# Fitting a nanobody to the helical face of a YCII-related protein

How do you hold on to a helix whose exposed face mixes tiny glycines and alanines with bulky tryptophan, and has polar groups at either end? A binder has to cover that uneven, oily surface without stranding its hydrogen-bonding groups away from water. This is the problem posed by our target, a bacterial YCII-related domain-containing protein.

Here is the target: MEYMLMYWETAEDEACRNDPARAGPYWAAWTAYIGALQASGCMTSGNGLQPPATATTVRIRGGQRQVQDGPFADTREHLGGYVILDVESLDQALEWAARAPCAATGGTEVRPVEPPPPGITPR

And here is our starting nanobody: EVQLVESGGGLVQPGRSLTLSCAASGSTGDDLADGWYRQAPGKQRELVAAIGKSYTMYADSVKGRFTISRDNAKNSIYLQMNSLRPEDTALYYCARTRIRWLDIWYWGQGTQVTVSS

Co-folded model of the target and the binder:
């Protein structure tokens, strides 16, 4: 069963990523977590995302394209990255979600991935 | 393509030292995270030590005994293992990633370390 884990980070987490004085502990924790995921063999894909300031939101309203700098929603936490896990249960996905560094400060969202339509070969 | 080749494993007596080496090729970029992992019989693979641009970290079980380092000019990663114990017996793997690309991890084939009398 496939689950998307979405890692939501606080503004302080984002500030640590690129601050030379604070980045060491931040990346050490993420290295340990992602390394454990890789060693488990359950991670099928994933990426870190650039900061929300680099995002662009596009809408069509009345046939007109509207382009706005920034992420879709103005929230306290922002999406920092994601993985796709292939695990045996939701409980296993939740165990991995709880281990993420962002779970203590922001949060890890877990969502089941839609299965392929009947007659489509799975990835 | 990144390739990693470990060496330096062997049979050693408790209390002795060993240095593991990992030769990397095909590396990309400056923001590389490297690590040593180990897998003992019947156990899951675990992080032993990691080194990034501005940090090192160690598993609690090896702090004060093991030291990770790397030589970027030689594209090599090292693990100095001092005061070896029987519980350090495992297959040791070198790993390299660009941590922002979470699904791109490269692993070596591993080198065996056995600590016994």

No experiment stands behind what follows; structures and binding outcomes alike are computed predictions. Residues are numbered sequentially along each chain, without an antibody numbering scheme.

At the start, the binder's CDR2 loop lies against target Gly24, Trp27 and Ala28, while CDR3 reaches from target Trp27 to Gln38 and over to a neighbouring strand. Each step mutates the best design so far, which we call the template.

## G52V+W105F

Given G52V+W105F, the variant is expected to far surpass the starting design in binding, and it becomes the template. In CDR2, Gly52 has no steady partner, whereas valine rests on target Trp27 and Ala28. In CDR3, Phe105 keeps tryptophan's contacts with target Ile34, Gly35 and Gln38, adding Thr31 and a backbone hydrogen bond to Gln38. Better nonpolar fit is plausible, but the pose shifts and other hydrogen bonds disappear, and we cannot credit either mutation alone.

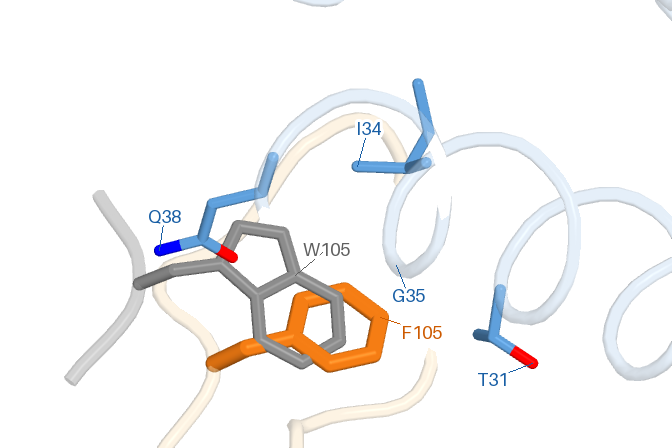
W105F, with the old side chain gray, the new one orange, and target Thr31, Ile34, Gly35 and Gln38 blue. Each close-up shows one of several predicted models, with close polar atoms joined by dashes; a bond that most other predictions lack is treated as absent in the text.

## K53L

The predicted outcome of K53L is an improvement, and we carry it forward. Lysine at this CDR2 position makes no lasting contact, while leucine meets target Ala23, whose methyl group probably suits a nonpolar neighbour. The pose shifts again and binder Arg100 gains a hydrogen bond to target Asn18, so some benefit may be indirect.

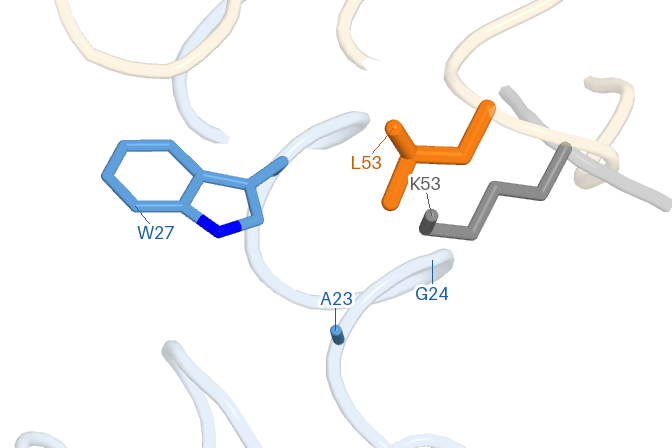
K53L beside target Ala23, Gly24 and Trp27.

## L102H

The L102H form is modelled to grip the target less tightly, so the template stays. By now, Leu102 in CDR3 nestles among target Trp27, Trp30, Thr31 and Ile34. Histidine leaves that cluster and only grazes target Asn47 and Gly48. Its polar ring seems a poor match for this largely hydrophobic patch.

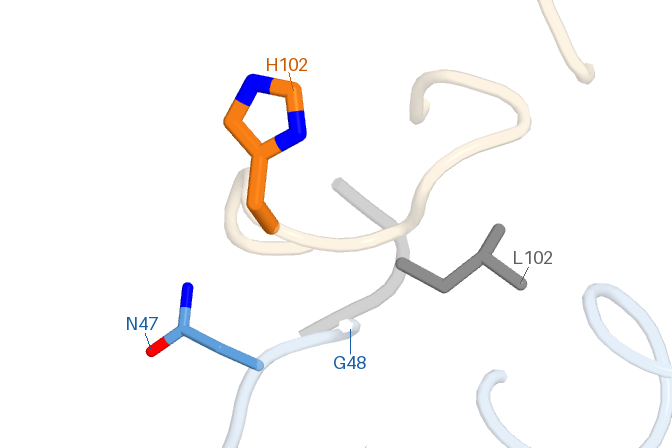
L102H near target Asn47 and Gly48, with the old binder laid onto the new pose.

## I104S

Built from the template, the I104S variant is predicted to be neither clearly stronger nor weaker, and we keep isoleucine. Both side chains merely brush target Gln38. This CDR3 position apparently buries too little against the target for its polarity to matter much.

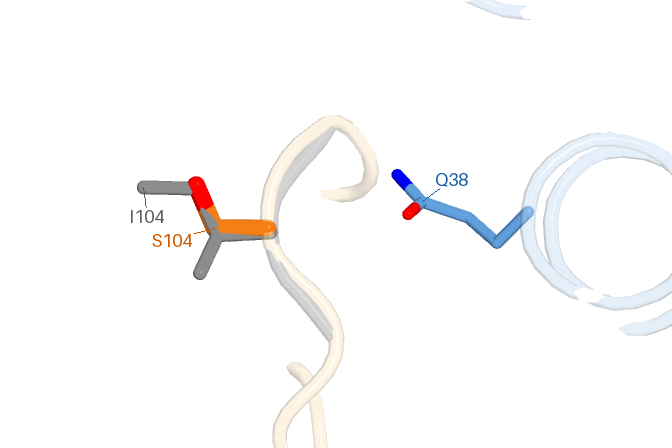
I104S beside target Gln38.

## A33L+F105I

For A33L+F105I, the computed verdict is severely detrimental, and the pair is dropped. In the template, Ala33 of CDR1 touches target Thr31, and binder Phe105 spans target Thr31, Ile34, Gly35 and Gln38. The variant cannot be placed reliably, so we have no new contacts to interpret. Crowding by leucine and loss of the flat ring are both possibilities.

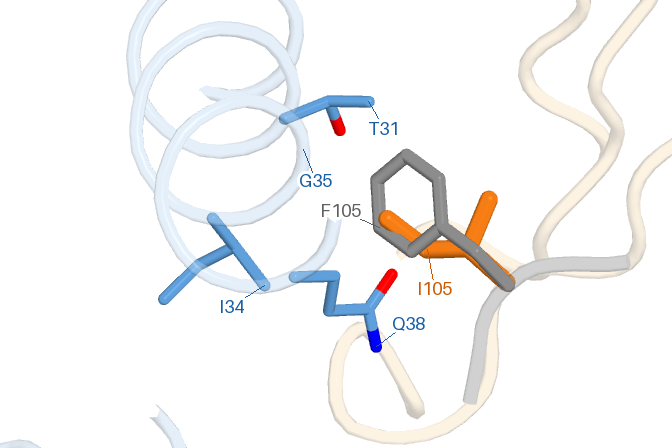
F105I with target Thr31, Ile34, Gly35 and Gln38.

## W101R

Given W101R, the variant is expected to bind better than the template, and replaces it. Trp101 in CDR3 has no stable contact, and arginine only skims target Asn47, so direct contacts explain little. Next door, binder Leu102 gains a backbone hydrogen bond to target Gln38, while binder Asp103 leaves target Gly46. Perhaps removing the bulky indole lets the loop settle differently.

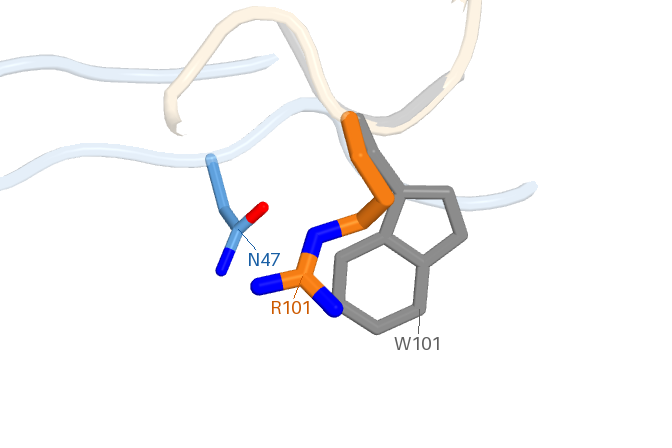
W101R beside target Asn47.

## D103P

The predicted outcome of D103P is a loss, so aspartate stays. Proline preserves this CDR3 residue's backbone hydrogen bond to target Gln38 and even adds packing against target Met43 and Gly46. However, binder Leu102 loses its own bond to that glutamine. Proline restricts the backbone, which may cost more here than the extra packing repays.

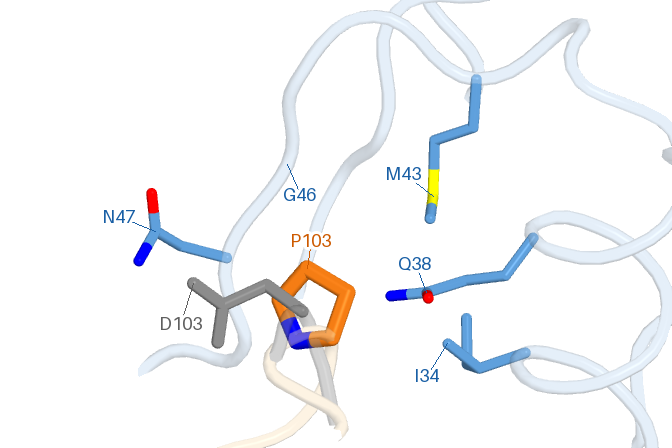
D103P among target Ile34, Gln38, Met43, Gly46 and Asn47.

## A33S+I99W

The A33S+I99W form is modelled to hold the target far less tightly, and we set it aside. Serine retains little of alanine's contact with target Thr31. In CDR3, tryptophan leans on target Trp27 just as isoleucine does, finding no new partner. Added polarity or added bulk could be responsible, and contacts gained by binder Phe105 and Trp107 do not rescue the pair.

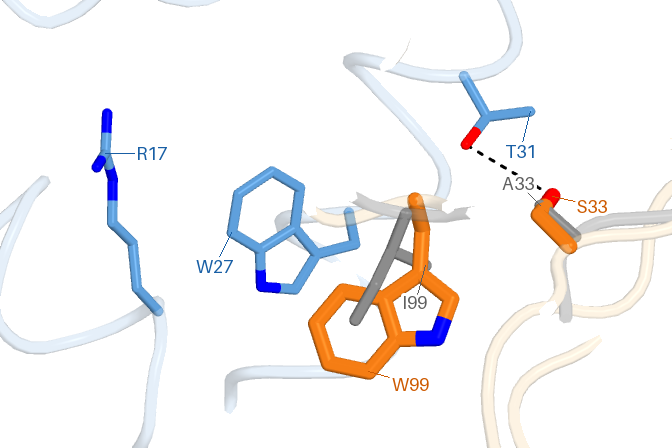
A33S+I99W with target Arg17, Trp27 and Thr31.

## M57T

The M57T variant is predicted to bind about as well as the template, which we retain. Met57 in CDR2 lies across target Ala28 and Ala32, while the shorter threonine scarcely reaches Ala28. Either that packing contributes little, or a new contact between binder Trp107 and target Ala39 offsets its loss.

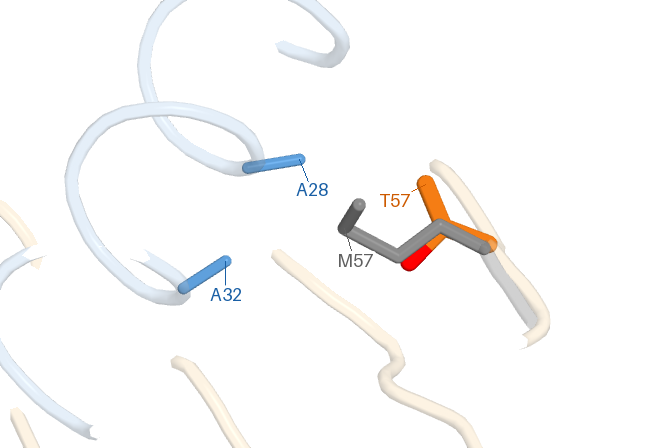
M57T beside target Ala28 and Ala32.

## L102V

For L102V, the computed verdict is detrimental, and leucine remains. Of leucine's partners, target Trp27, Trp30, Thr31 and Ile34, valine keeps only Ile34, and the backbone hydrogen bond to target Gln38 goes too. Valine is nonpolar but one carbon shorter. Together with the histidine result, this suggests that the position needs reach as well as hydrophobicity.

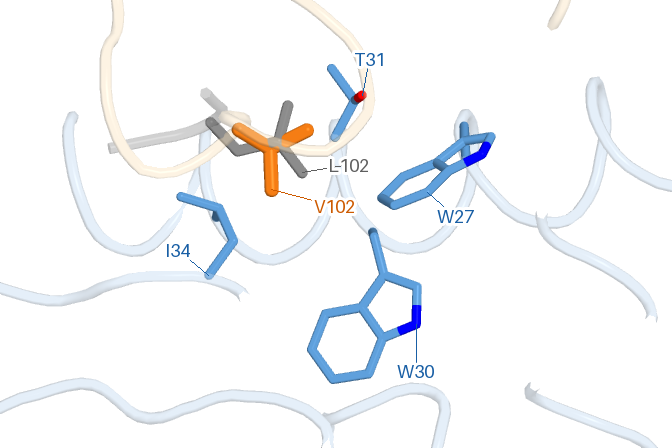
L102V with target Trp27, Trp30, Thr31 and Ile34.

## Y55M

Given Y55M, the variant is expected to fall short of the template in binding, so we keep tyrosine. Its ring, in CDR2, covers target Gly24, Pro25 and Ala28; methionine holds the first two but misses Ala28. A broad, rigid ring probably covers this low-lying stretch of helix better than a flexible chain.

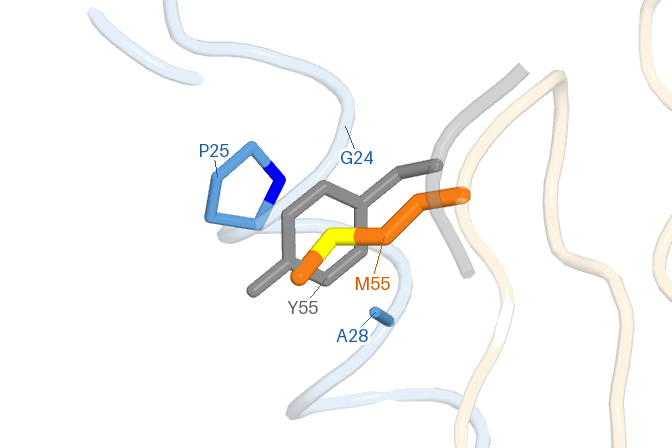
Y55M against target Gly24, Pro25 and Ala28.

## R100G

The predicted outcome of R100G is a large loss, and the template stands. Arg100 in CDR3 hydrogen-bonds to target Asn18 and the backbone of target Arg17, and also lies against target Trp27. Glycine loses those bonds and makes only glancing contact with target Trp27 and Gly48. Binder Val52 and Leu102 also part from target Thr31, suggesting that arginine helps seat the wider interface.

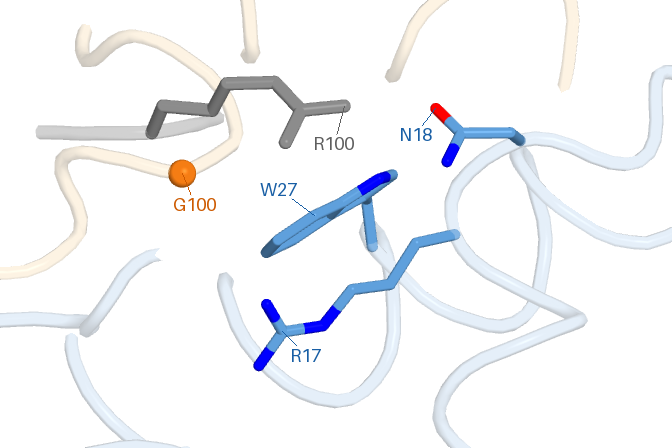
R100G with target Arg17, Asn18 and Trp27.

## L53W+R100Q

The L53W+R100Q form is modelled to grip less tightly and is not kept. Binder Trp53 extends leucine's contact with target Ala23 to Gly24 and Trp27. Binder Gln100 still rests on target Trp27 but lacks arginine's hydrogen bonds. Their loss would fit the glycine result, although this step does not separate the two mutations.

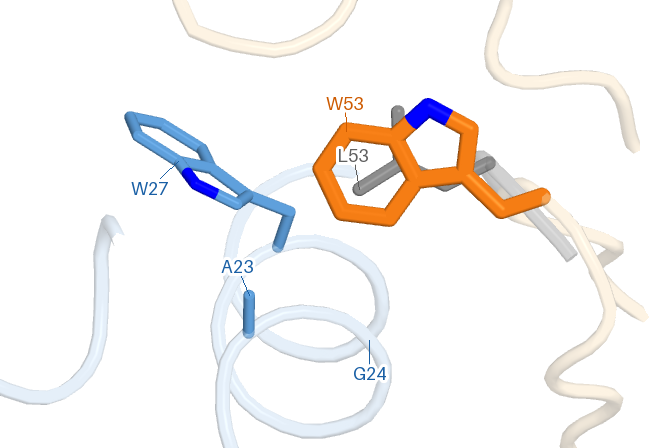
L53W beside target Ala23, Gly24 and Trp27.

## Y55M+F105L

Built from the template, Y55M+F105L is predicted to be much the weaker binder, and we leave it behind. Methionine again misses target Ala28, and leucine sustains none of phenylalanine's contacts with target Ile34, Gly35 and Gln38. Because Y55M alone costs less, we can infer that F105L adds to the damage, perhaps because leucine cannot span the same surface.

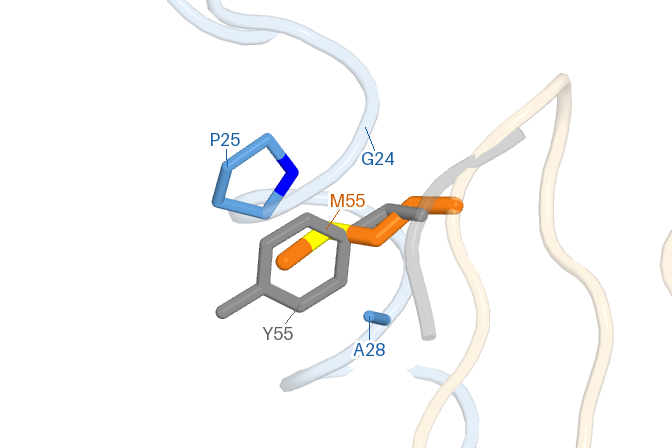
Y55M with target Gly24, Pro25 and Ala28.

## L53V+F105N

For L53V+F105N, the computed verdict is strongly detrimental, so neither mutation is adopted. The shorter valine loses target Ala23. Asparagine makes a backbone hydrogen bond to target Gln38 but gives up the ring's packing on target Ile34, Gly35 and Gln38. Both mutations remove nonpolar contact, and either could account for much of the loss.

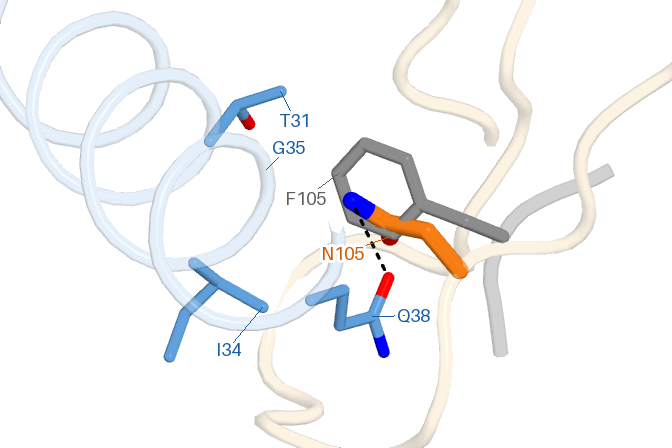
F105N with target Thr31, Ile34, Gly35 and Gln38.

## R101H

Given R101H, the variant is expected to roughly equal the template in binding, and arginine stays. Arginine hardly reaches target Asn47, and histidine has no consistent partner. Since a mostly neutral residue does about as well, the earlier gain here probably owes more to removing tryptophan than to adding charge.

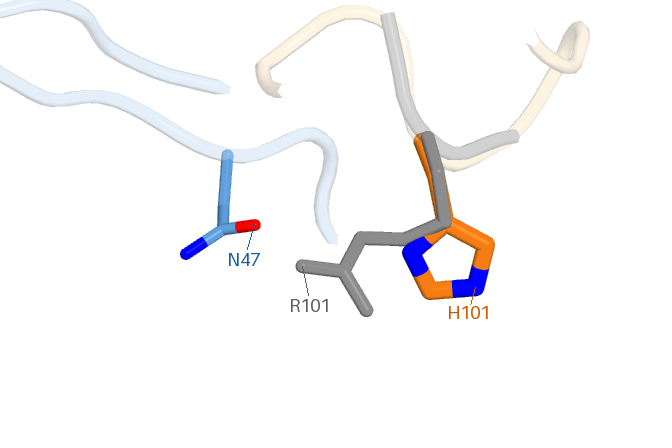
R101H beside target Asn47.

## G52V+K53L+W101R+W105F

These mutations make up the best design of the series, which is predicted to bind far better than the start through a confidently modelled interface.

Its sequence is: EVQLVESGGGLVQPGRSLTLSCAASGSTGDDLADGWYRQAPGKQRELVAAIVLSYTMYADSVKGRFTISRDNAKNSIYLQMNSLRPEDTALYYCARTRIRRLDIFYWGQGTQVTVSS

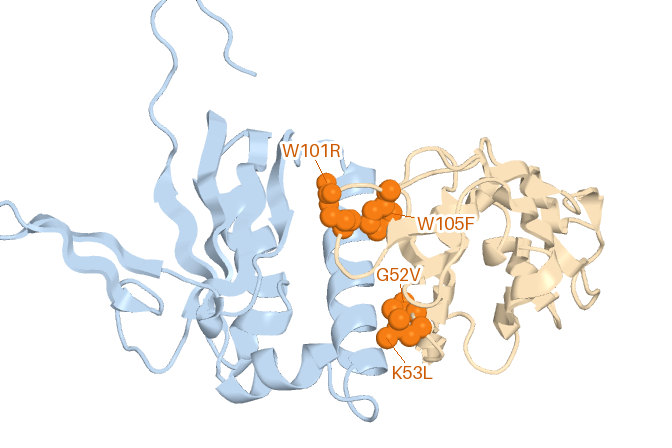
The whole final complex, with the target pale blue, the binder pale orange, and side chains that differ from the start as orange spheres.

So what does this target want? The predictions favor nonpolar side chains fitted along its helix. In CDR3, that means leucine at 102, reaching target Trp27, Trp30 and Ile34, and probably phenylalanine at 105, over target Gly35. In CDR2, they favor leucine at 53 and an aromatic ring at 55, with valine at 52 supported only as part of a pair. Hydrogen bonds secure the ends, from binder Arg100 to target Arg17 and Asn18, and from the CDR3 backbone to target Gln38.

Binder positions 57 and 104 appear more forgiving, and 101 accepts arginine or histidine. The predictions argue against tryptophan at 101, a shorter or polar residue at 102, proline at 103, and giving up Arg100 or the rings at 55 and 105. Binder Ala33 and Ile99 are also safest kept, although that evidence comes only from paired mutations.